# Nanobody variants against the helical face of YtxJ

A glutamate sat among the leucines and isoleucines of one helical face of YtxJ, placing a negative charge beside a hydrophobic surface. This face of the target, a bacillithiol system redox-active protein from Bacteroidota, was the site for a series of 120-residue nanobody variants. All complexes were modeled, and the binding outcomes drawn from them were predictions, not measurements.

Target sequence: MDWNYINQLSELEAAIKLSEDKPVLLFKHSTRCSISTGALSRLERKWETETGKKVTPYFLDLIRYRQLSDAIAIQTGVQHESPQLIVLHKGKVLYSASHNGIVYDEIIESLHAA

Starting nanobody: ELQLVESGGGLVQAGGSLTVSCAASGDISKAFKMGWSRQAPGKERELVAEIYYDGLTNYADTVKGRFTISRDNAKNTLYLQMNSLKPEDTAMYYCAAIQLILFSSDADHWGQGTQVTVSG

Predicted starting complex, target first:
């Protein structure tokens, strides 16, 4: 996977605006949490090149960027969890899941329903 | 609900300085971004400066190094410090706040504007 990193609000704004055209995936990760590391590993292991053509993946480090996590919750209406994955398209949340509920096949299904 | 009122405009000589202020009636600490736009007679409104709620700022090329945006969340007030003013800066200056961006809104709220006139 080729992650795009969000480190500041302007980059989050750009990702949200891109989601009007192509789905974007926001992955909120904690580098100090084994559940987050496990969720990341499962996602990366199943990720295919064709998936990157359908959705743009963005990575947020929750330890460094609490203001970004707050902004995502305010903007999407999805209560903050860690780890958390949110798929956005055309002003809507197509998929949200947290912890062990983050499942690659469910993410792919959400993109087909779009 | 959120109301924005600009003040501090006026007549100033070229090379001078002026601060315009924007008072908000509601809590602005979590507005995604706030900013100043300006409109000169016969021109389209243009973005001058913006500030995100984490403090990140962005400026139009025409004002970089001369203008400084800031906000005081305790006073619910946004500021634009304008230095080295030029006649080309003459415009009505508008404050704007964007609380939500997910639904393709450019600005949720606009003020009525304050006139800045630079002579000389």
């Amino acid at each position: 996977m080729d992650w795009n990193y969000i480190n500041q609000l302007s980059e989050l704004e750009a990702a949200i605006k891109l989601s009007e055209d192509k789905p974007v995936l926001l992955f909120k990760h904690s580098t100090r949490c084994s559940i987050s590391t496990g969720a990341l590993s499962r996602l990366e292991r199943k990720w295919e090149t064709e998936t990157g053509k359908k959705v743009t993946p963005y990575f947020l480090d929750l330890i460094r960027y609490r203001q970004l996590s707050d902004a995502i919750a305010i903007q999407t209406g999805v209560q903050h969890e860690s780890p958390q994955l949110i798929v956005l398209h055309k002003g809507k949340v197509l998929y949200s899941a947290s912890h062990n509920g983050i499942v690659y096949d469910e993410i792919i299904e959400s993109l087909h329903a779009a | 609900e959120l109301q924005l009122v600009e003040s501090g405009g006026g007549l100033v000589q070229a090379g001078g300085s002026l601060t315009v202020s924007c008072a908000a009636s509601g809590d602005i600490s979590k507005a995604f971004k706030m900013g100043w736009s300006r409109q000169a007679p016969g021109k389209e409104r243009e973005l001058v400066a913006e500030i995100y709620y984490d403090g990140l700022t962005n400026y139009a090329d025409t004002v970089k190094g001369r203008f400084t945006i800031s906000r005081d969340n305790a006073k619910n007030t946004l500021y634009l410090q304008m230095n080295s003013l030029k006649p080309e800066d003459t415009a009505m200056y508008y404050c704007a706040a964007i609380q939500l961006i997910l639904f393709s809104s450019d600005a949720d709220h606009w003020g009525q504007g304050t006139q800045v006139t630079v002579s000389g």

That glutamate, target Glu13, initially formed a salt bridge with binder Lys33 in CDR1 and a hydrogen bond with binder Tyr52 in CDR2. Both loops also covered target Leu9. CDR3 lay across target Ile16, Ile74, Gln75 and Thr76, reaching Leu88 on a strand and Gly91 in a loop.

## Trial 1: F32L, D54I, L102T and S104Y

In the starting binder, Phe32 rested against target Leu9, Glu13 and Gln75, Asp54 against Leu9, and Leu102 against Ile16, Thr76, Leu88 and Gly91. Binder Ser104 had no steady partner. Together, the four mutations greatly loosened predicted binding, and the start remained the running best. The variant could not be placed reliably on the target. Contacts in all three loops had been altered, so no single mutation could be blamed.

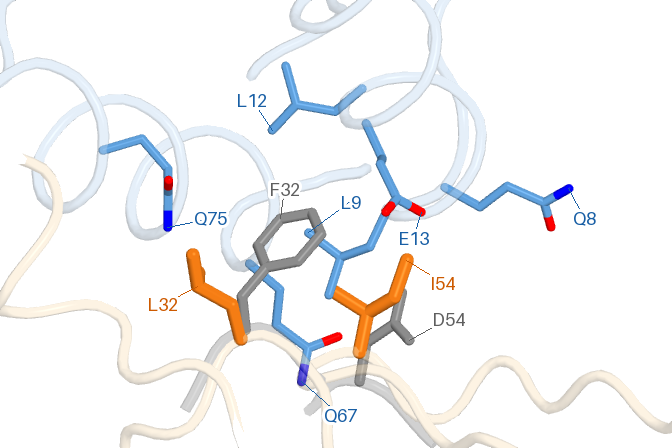
D54I and F32L are overlaid on the earlier pose near target Leu9, Glu13 and Gln75, with old side chains gray, new ones orange and target residues blue. In every panel, a dashed line is a polar contact in that particular model; the text counts only contacts that most of the models share.

## Trial 2: L100Y

Binder Leu100 in CDR3, which lay against target Ile74 and Gln75, became a larger, aromatic tyrosine. The prediction was an improvement, and this variant became the running best.

Tyr100 only grazed those two residues. Elsewhere, binder Ile101 gained contact with target Lys17, while binder Tyr53 met Ile74 and lost its hydrogen bonds to the target backbone at Gln67 and Ala71. The benefit may have come from this wider resettling of the loops.

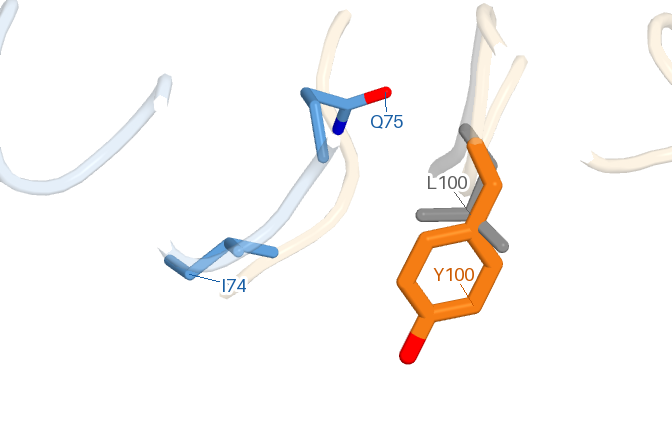
L100Y is shown beside target Ile74 and Gln75.

## Trial 3: F103S

Serine replaced binder Phe103, a CDR3 residue that by then leaned on target Gln75 and Thr76. Predicted binding moved in neither direction, and the mutation was not carried forward. Ser103 made no lasting contact, suggesting that the ring had contributed little despite touching the target.

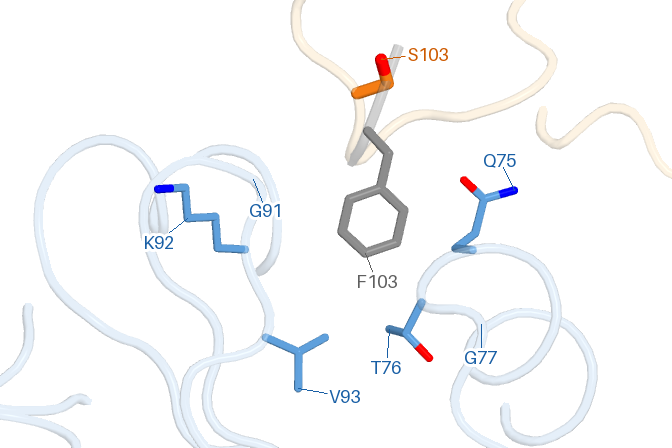
F103S is shown with target Gln75, Thr76, Gly91 and their neighbors.

## Trial 4: K33H

Binder Lys33, which paired with target Glu13 while lying near the like charge of target Lys17, became histidine. Computed binding was far weaker, so lysine stayed. No dependable pose emerged. Histidine is shorter and mostly uncharged at neutral pH, and losing the salt bridge probably outweighed any relief from repulsion.

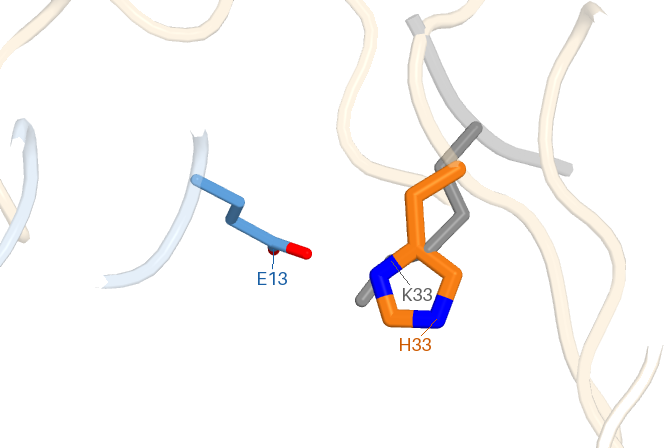
K33H is shown beside target Glu13.

## Trial 5: L102F

Binder Leu102, seated on target Ile16, Thr76, Leu88 and Gly91, was enlarged to phenylalanine. Introduced into the running best, the mutation roughly preserved predicted binding and was not kept.

The ring retained those partners and added target Gln75, Lys92 and Val93, but binder Lys30 lost touch with target Ile74, as did binder Ile101 with Lys17. The patch apparently accepted a larger hydrophobic group, with local gains perhaps offset elsewhere.

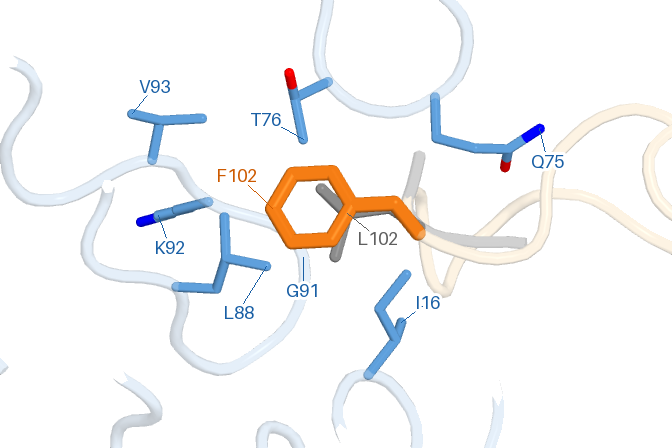
L102F is shown among target Ile16, Gln75, Thr76, Leu88, Gly91, Lys92 and Val93.

## Trial 6: Y52T and I101W

Binder Tyr52 covered target Leu9, Ser10 and Glu13 and hydrogen-bonded to the glutamate. Binder Ile101 touched target Glu13, Ile16, Lys17 and Gln75, with a backbone hydrogen bond to the last. The pair of mutations was a large predicted setback and was dropped.

The model gave no trustworthy placement. Threonine may have been too short to replace the tyrosine, and tryptophan too bulky to fit against the helices, but the trial did not separate these effects.

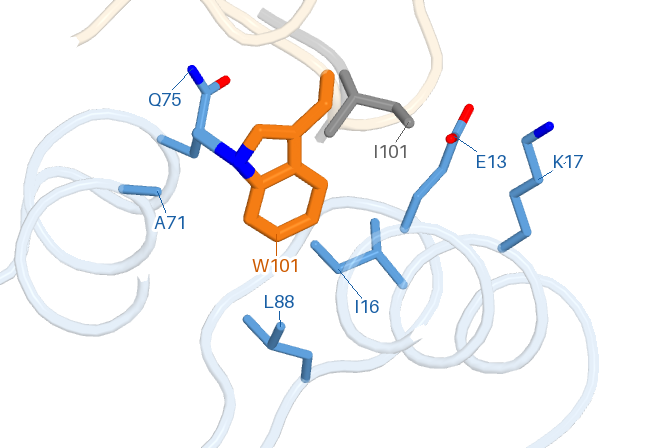
I101W is shown with nearby target residues, including Glu13, Ile16, Lys17 and Gln75.

## Trial 7: F32N

Asparagine replaced binder Phe32, whose ring spanned target Leu9, Glu13 and Gln75 from CDR1. Predicted binding went sharply downward, and phenylalanine was retained. The complex had no well-defined arrangement. A small polar amide probably could not replace the broad nonpolar cover that the ring gave Leu9 and the carbon portions of the other two side chains.

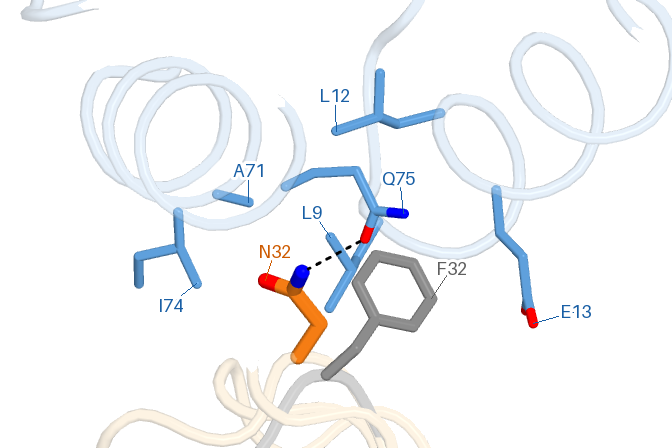
F32N is shown near target Leu9, Leu12, Glu13, Ala71, Ile74 and Gln75.

## Trial 8: I101K

Binder Ile101, nestled against target Glu13, Ile16, Lys17 and Gln75, became lysine. The computation gave much weaker binding, leaving the running best unchanged. There was no reliable pose to inspect. Although lysine could in principle pair with Glu13, it likely paid heavily for bringing a charge against hydrophobic Ile16 and close to positive Lys17.

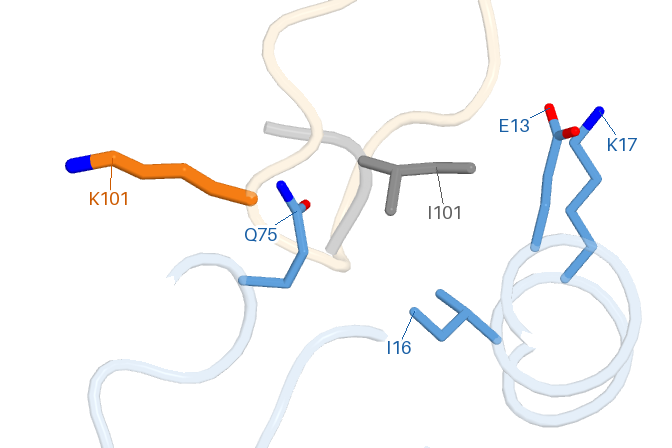
I101K is overlaid on the earlier pose beside target Glu13, Ile16, Lys17 and Gln75.

## Trial 9: Y53A

Binder Tyr53 in CDR2, then resting on target Leu9 and Ile74, was trimmed to alanine. The mutation tightened predicted binding and joined L100Y in the running best.

Ala53 merely brushed target Leu9 and Gln67, but neighboring binder Asp54 gained a hydrogen bond to the backbone of Leu9. Binder Lys30 and Ile101 lost their respective contacts with target Ile74 and Lys17. Removing the ring may have let CDR2 sit more favorably against the helix.

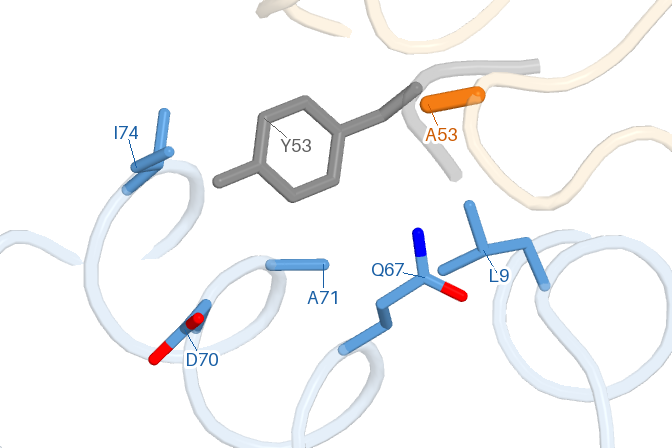
Y53A is shown with target Leu9, Gln67, Asp70, Ala71 and Ile74.

## Trial 10: Y52F and A53L

Binder Tyr52, hydrogen-bonded to target Glu13, lost its hydroxyl, while Ala53, in light contact with target Leu9 and Gln67, grew to leucine. The result was a predicted setback, and neither mutation was kept.

Phe52 still covered target Leu9, Ser10 and Glu13 but lacked the hydrogen bond. Leu53 lay against Leu9 and bonded to Gln67 through its own backbone. The missing hydroxyl was a plausible cause, although renewed bulk at position 53 could also have contributed.

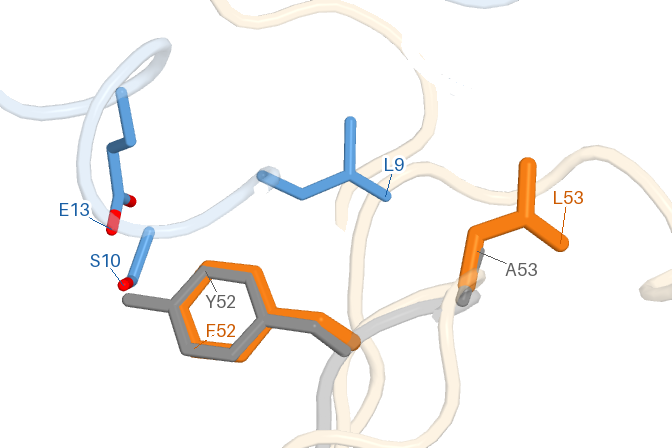
Y52F and A53L are shown beside target Leu9, Ser10 and Glu13.

## Trial 11: Y52Q, Q99T, Y100N and I101V

These mutations changed binder Tyr52, the partner of target Leu9, Ser10 and Glu13, along with three CDR3 residues. Of those, Gln99 and Ile101 made backbone hydrogen bonds to target Gln75, Tyr100 touched Ile74, and Ile101 also met Glu13 and Ile16. Predicted binding fell steeply, so the running best stood.

No convincing pose was found. Exchanging two aromatic rings for polar amides may have removed too much packing, but the individual effects were unresolved.

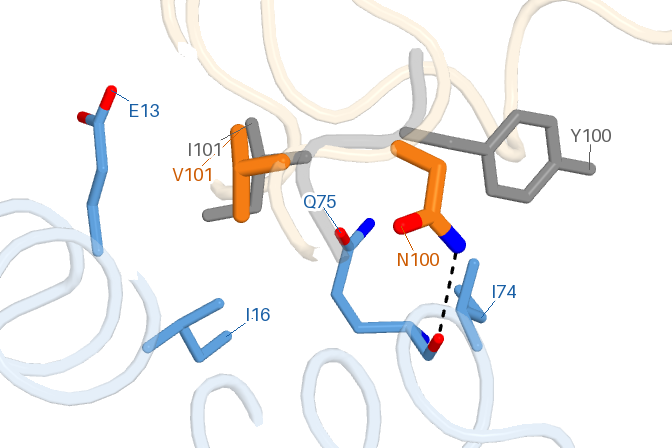
I101V and Y100N are shown with target Glu13, Ile16, Ile74 and Gln75.

## Trial 12: L56G, Y100L, I101V and F103G

Binder Leu56 in CDR2 had only skimmed target Gln8 and Ser10, and Phe103 had similarly faint contact with Gln75, Thr76 and Gly91. Binder Tyr100 lay on target Ile74, and Ile101 on Glu13, Ile16 and Gln75. Computed binding was tighter, and all four mutations entered the running best, restoring leucine at position 100.

Leu100 contacted target Ile74 and Gln75, while Val101 kept Glu13, Ile16 and the backbone bond to Gln75. The glycines made little or no contact. Binder Leu102 gained its own backbone bond to Gln75, binder Phe32 traded Gln75 for Ala71, and binder Glu50 came near the like charge of Glu13. A slimmer CDR3 may have fitted better around Gln75, though no mutation could be credited alone.

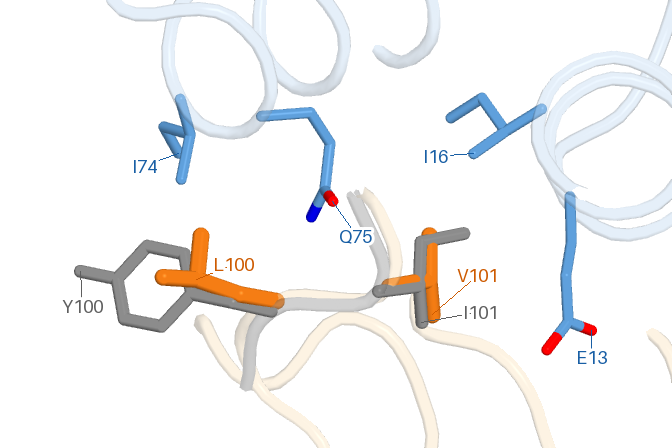
I101V and Y100L are shown with target Glu13, Ile16, Ile74 and Gln75.

## Trial 13: Y52S

Binder Tyr52, still covering target Leu9 and Ser10 and bonded to Glu13, became serine. This mutation greatly loosened predicted binding and was discarded. The binder's position became uncertain. Serine kept a hydroxyl, but presumably lacked both the ring's packing surface and the reach to deliver that hydroxyl to Glu13.

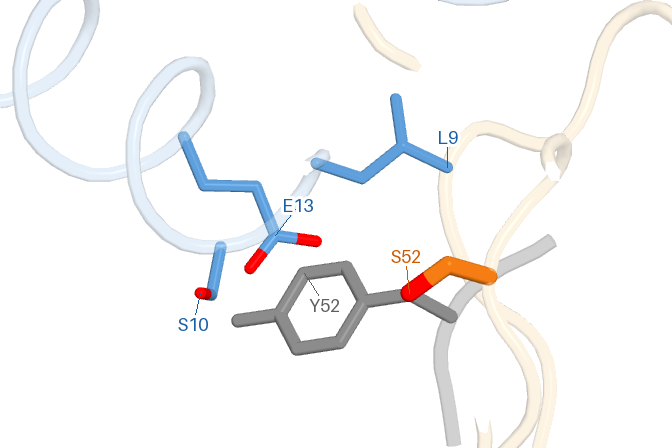
Y52S is shown beside target Leu9, Ser10 and Glu13.

## Trial 14: A53V and V101L

Binder Ala53 made a backbone hydrogen bond to target Gln67, and Val101 sat on target Glu13 and Ile16 with its backbone bonded to Gln75. Enlarging both was a major predicted setback, and the smaller residues stayed.

Leu101 kept the same contacts, while Val53 only grazed target Leu9. Binder Asp54 gained contact with Gln67 but lost its bond to the Leu9 backbone, Leu102 lost its backbone bond to Gln75, and Phe32 shifted from Ala71 back to Gln75. Added bulk at either position may have nudged the loops out of hydrogen-bonding alignment.

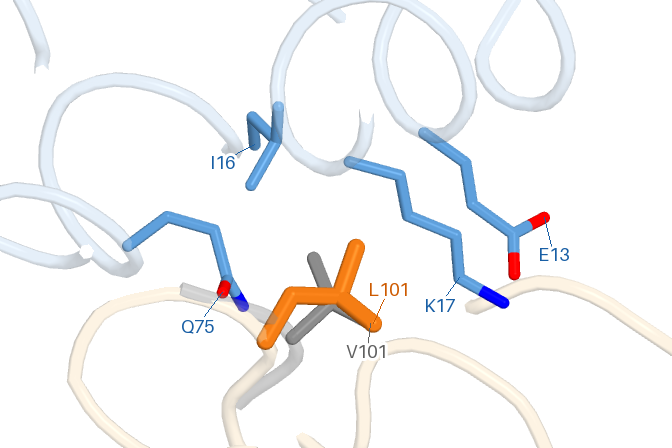
V101L is shown among target Glu13, Ile16, Lys17 and Gln75.

## Trial 15: S105D

Binder Ser105 in CDR3, which had no steady target contact, became aspartate. Predicted binding stayed about level, and serine was retained. Asp105 also found no partner, although binder Val101 gained contact with target Lys17. The new charge probably remained in solvent.

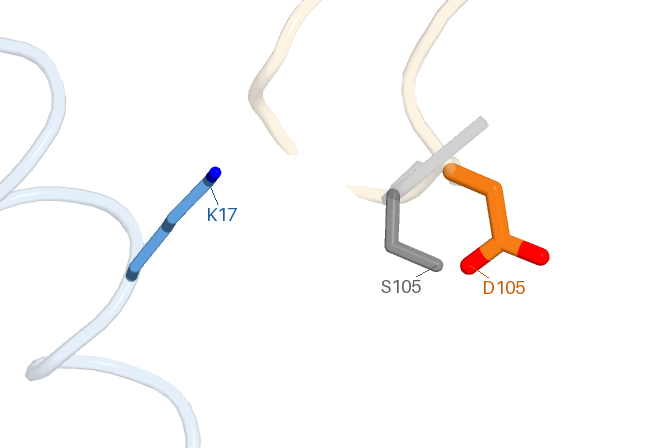
S105D is shown with target Lys17.

## Trial 16: A31V and Q99I

Binder Ala31 in CDR1 had no persistent target contact, and Gln99 in CDR3 bonded to target Gln75 through its backbone. Binding was computed to be tighter, and both mutations were carried forward.

Val31 remained off the target, and Ile99 kept the backbone bond. Binder Val101 gained contact with target Lys17, while binder Lys33 lost packing against Glu13 but kept the salt bridge. These contacts did not clearly explain the gain; the beta-branched side chains may have steadied the loops.

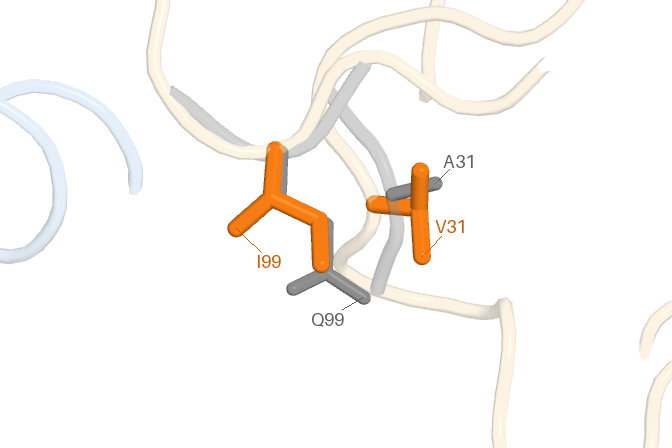
Q99I and A31V are shown with no target residue close enough to be drawn.

## Trial 17: D54S

Serine replaced binder Asp54 in CDR2, which touched target Leu9 and hydrogen-bonded to its backbone. The mutation severely weakened predicted binding and was not adopted. No secure placement was obtained. Leu9 lay at the start of a helix, where exposed backbone amides often favor a carboxylate, and the shorter, neutral serine was probably a poor substitute.

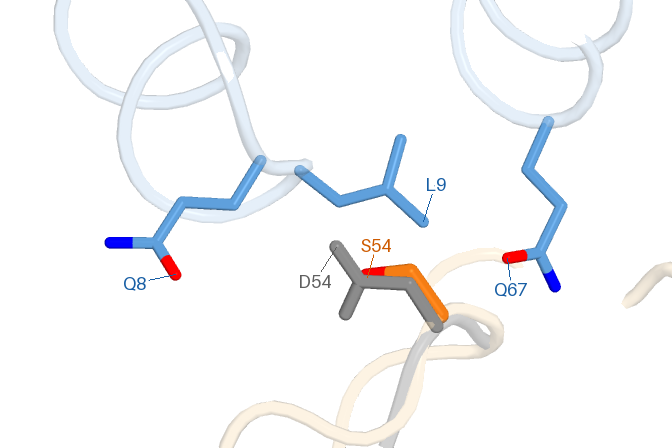
D54S is overlaid on the earlier pose near target Gln8, Leu9 and Gln67.

## The design with A31V, Y53A, L56G, Q99I, I101V and F103G

The overall best was the variant from trial 16. Its predicted binding was far better than that of the start, and its interface was modeled with confidence.

Final nanobody: ELQLVESGGGLVQAGGSLTVSCAASGDISKVFKMGWSRQAPGKERELVAEIYADGGTNYADTVKGRFTISRDNAKNTLYLQMNSLKPEDTAMYYCAAIILVLGSSDADHWGQGTQVTVSG

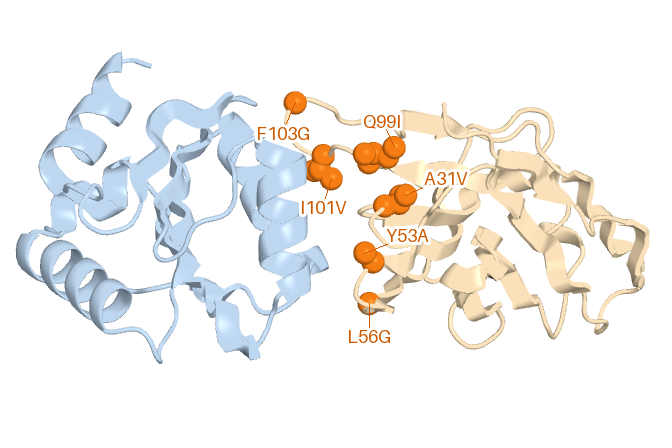
The whole final complex is shown with the target pale blue, the binder pale orange and the side chains that differ from the start as orange spheres.

## What the predictions favored

Around target Glu13 and Leu9, the predictions favored four binder residues: a long, positive Lys33 for the salt bridge, an aromatic Phe32 for packing, Tyr52 with both ring and hydroxyl, and Asp54 to meet the helix backbone. A single substitution at each sharply weakened predicted binding. Alanine was the preferred residue among those tried at position 53.

In CDR3, the favored arrangement offered target Gln75 backbone hydrogen bonds from binder positions 99, 101 and 102. Modest hydrophobic side chains supplied the packing, with Leu100 on target Ile74, Val101 on Ile16, and Leu102 on the patch around Leu88, where phenylalanine was also tolerated. Binder positions 103 and 105 accepted polar replacements with little effect.

The predictions argued against shortening the partners of Glu13 and Leu9, placing a positive charge at binder position 101, or adding bulk at positions 53 and 101, although the enlargements were tried only alongside other mutations.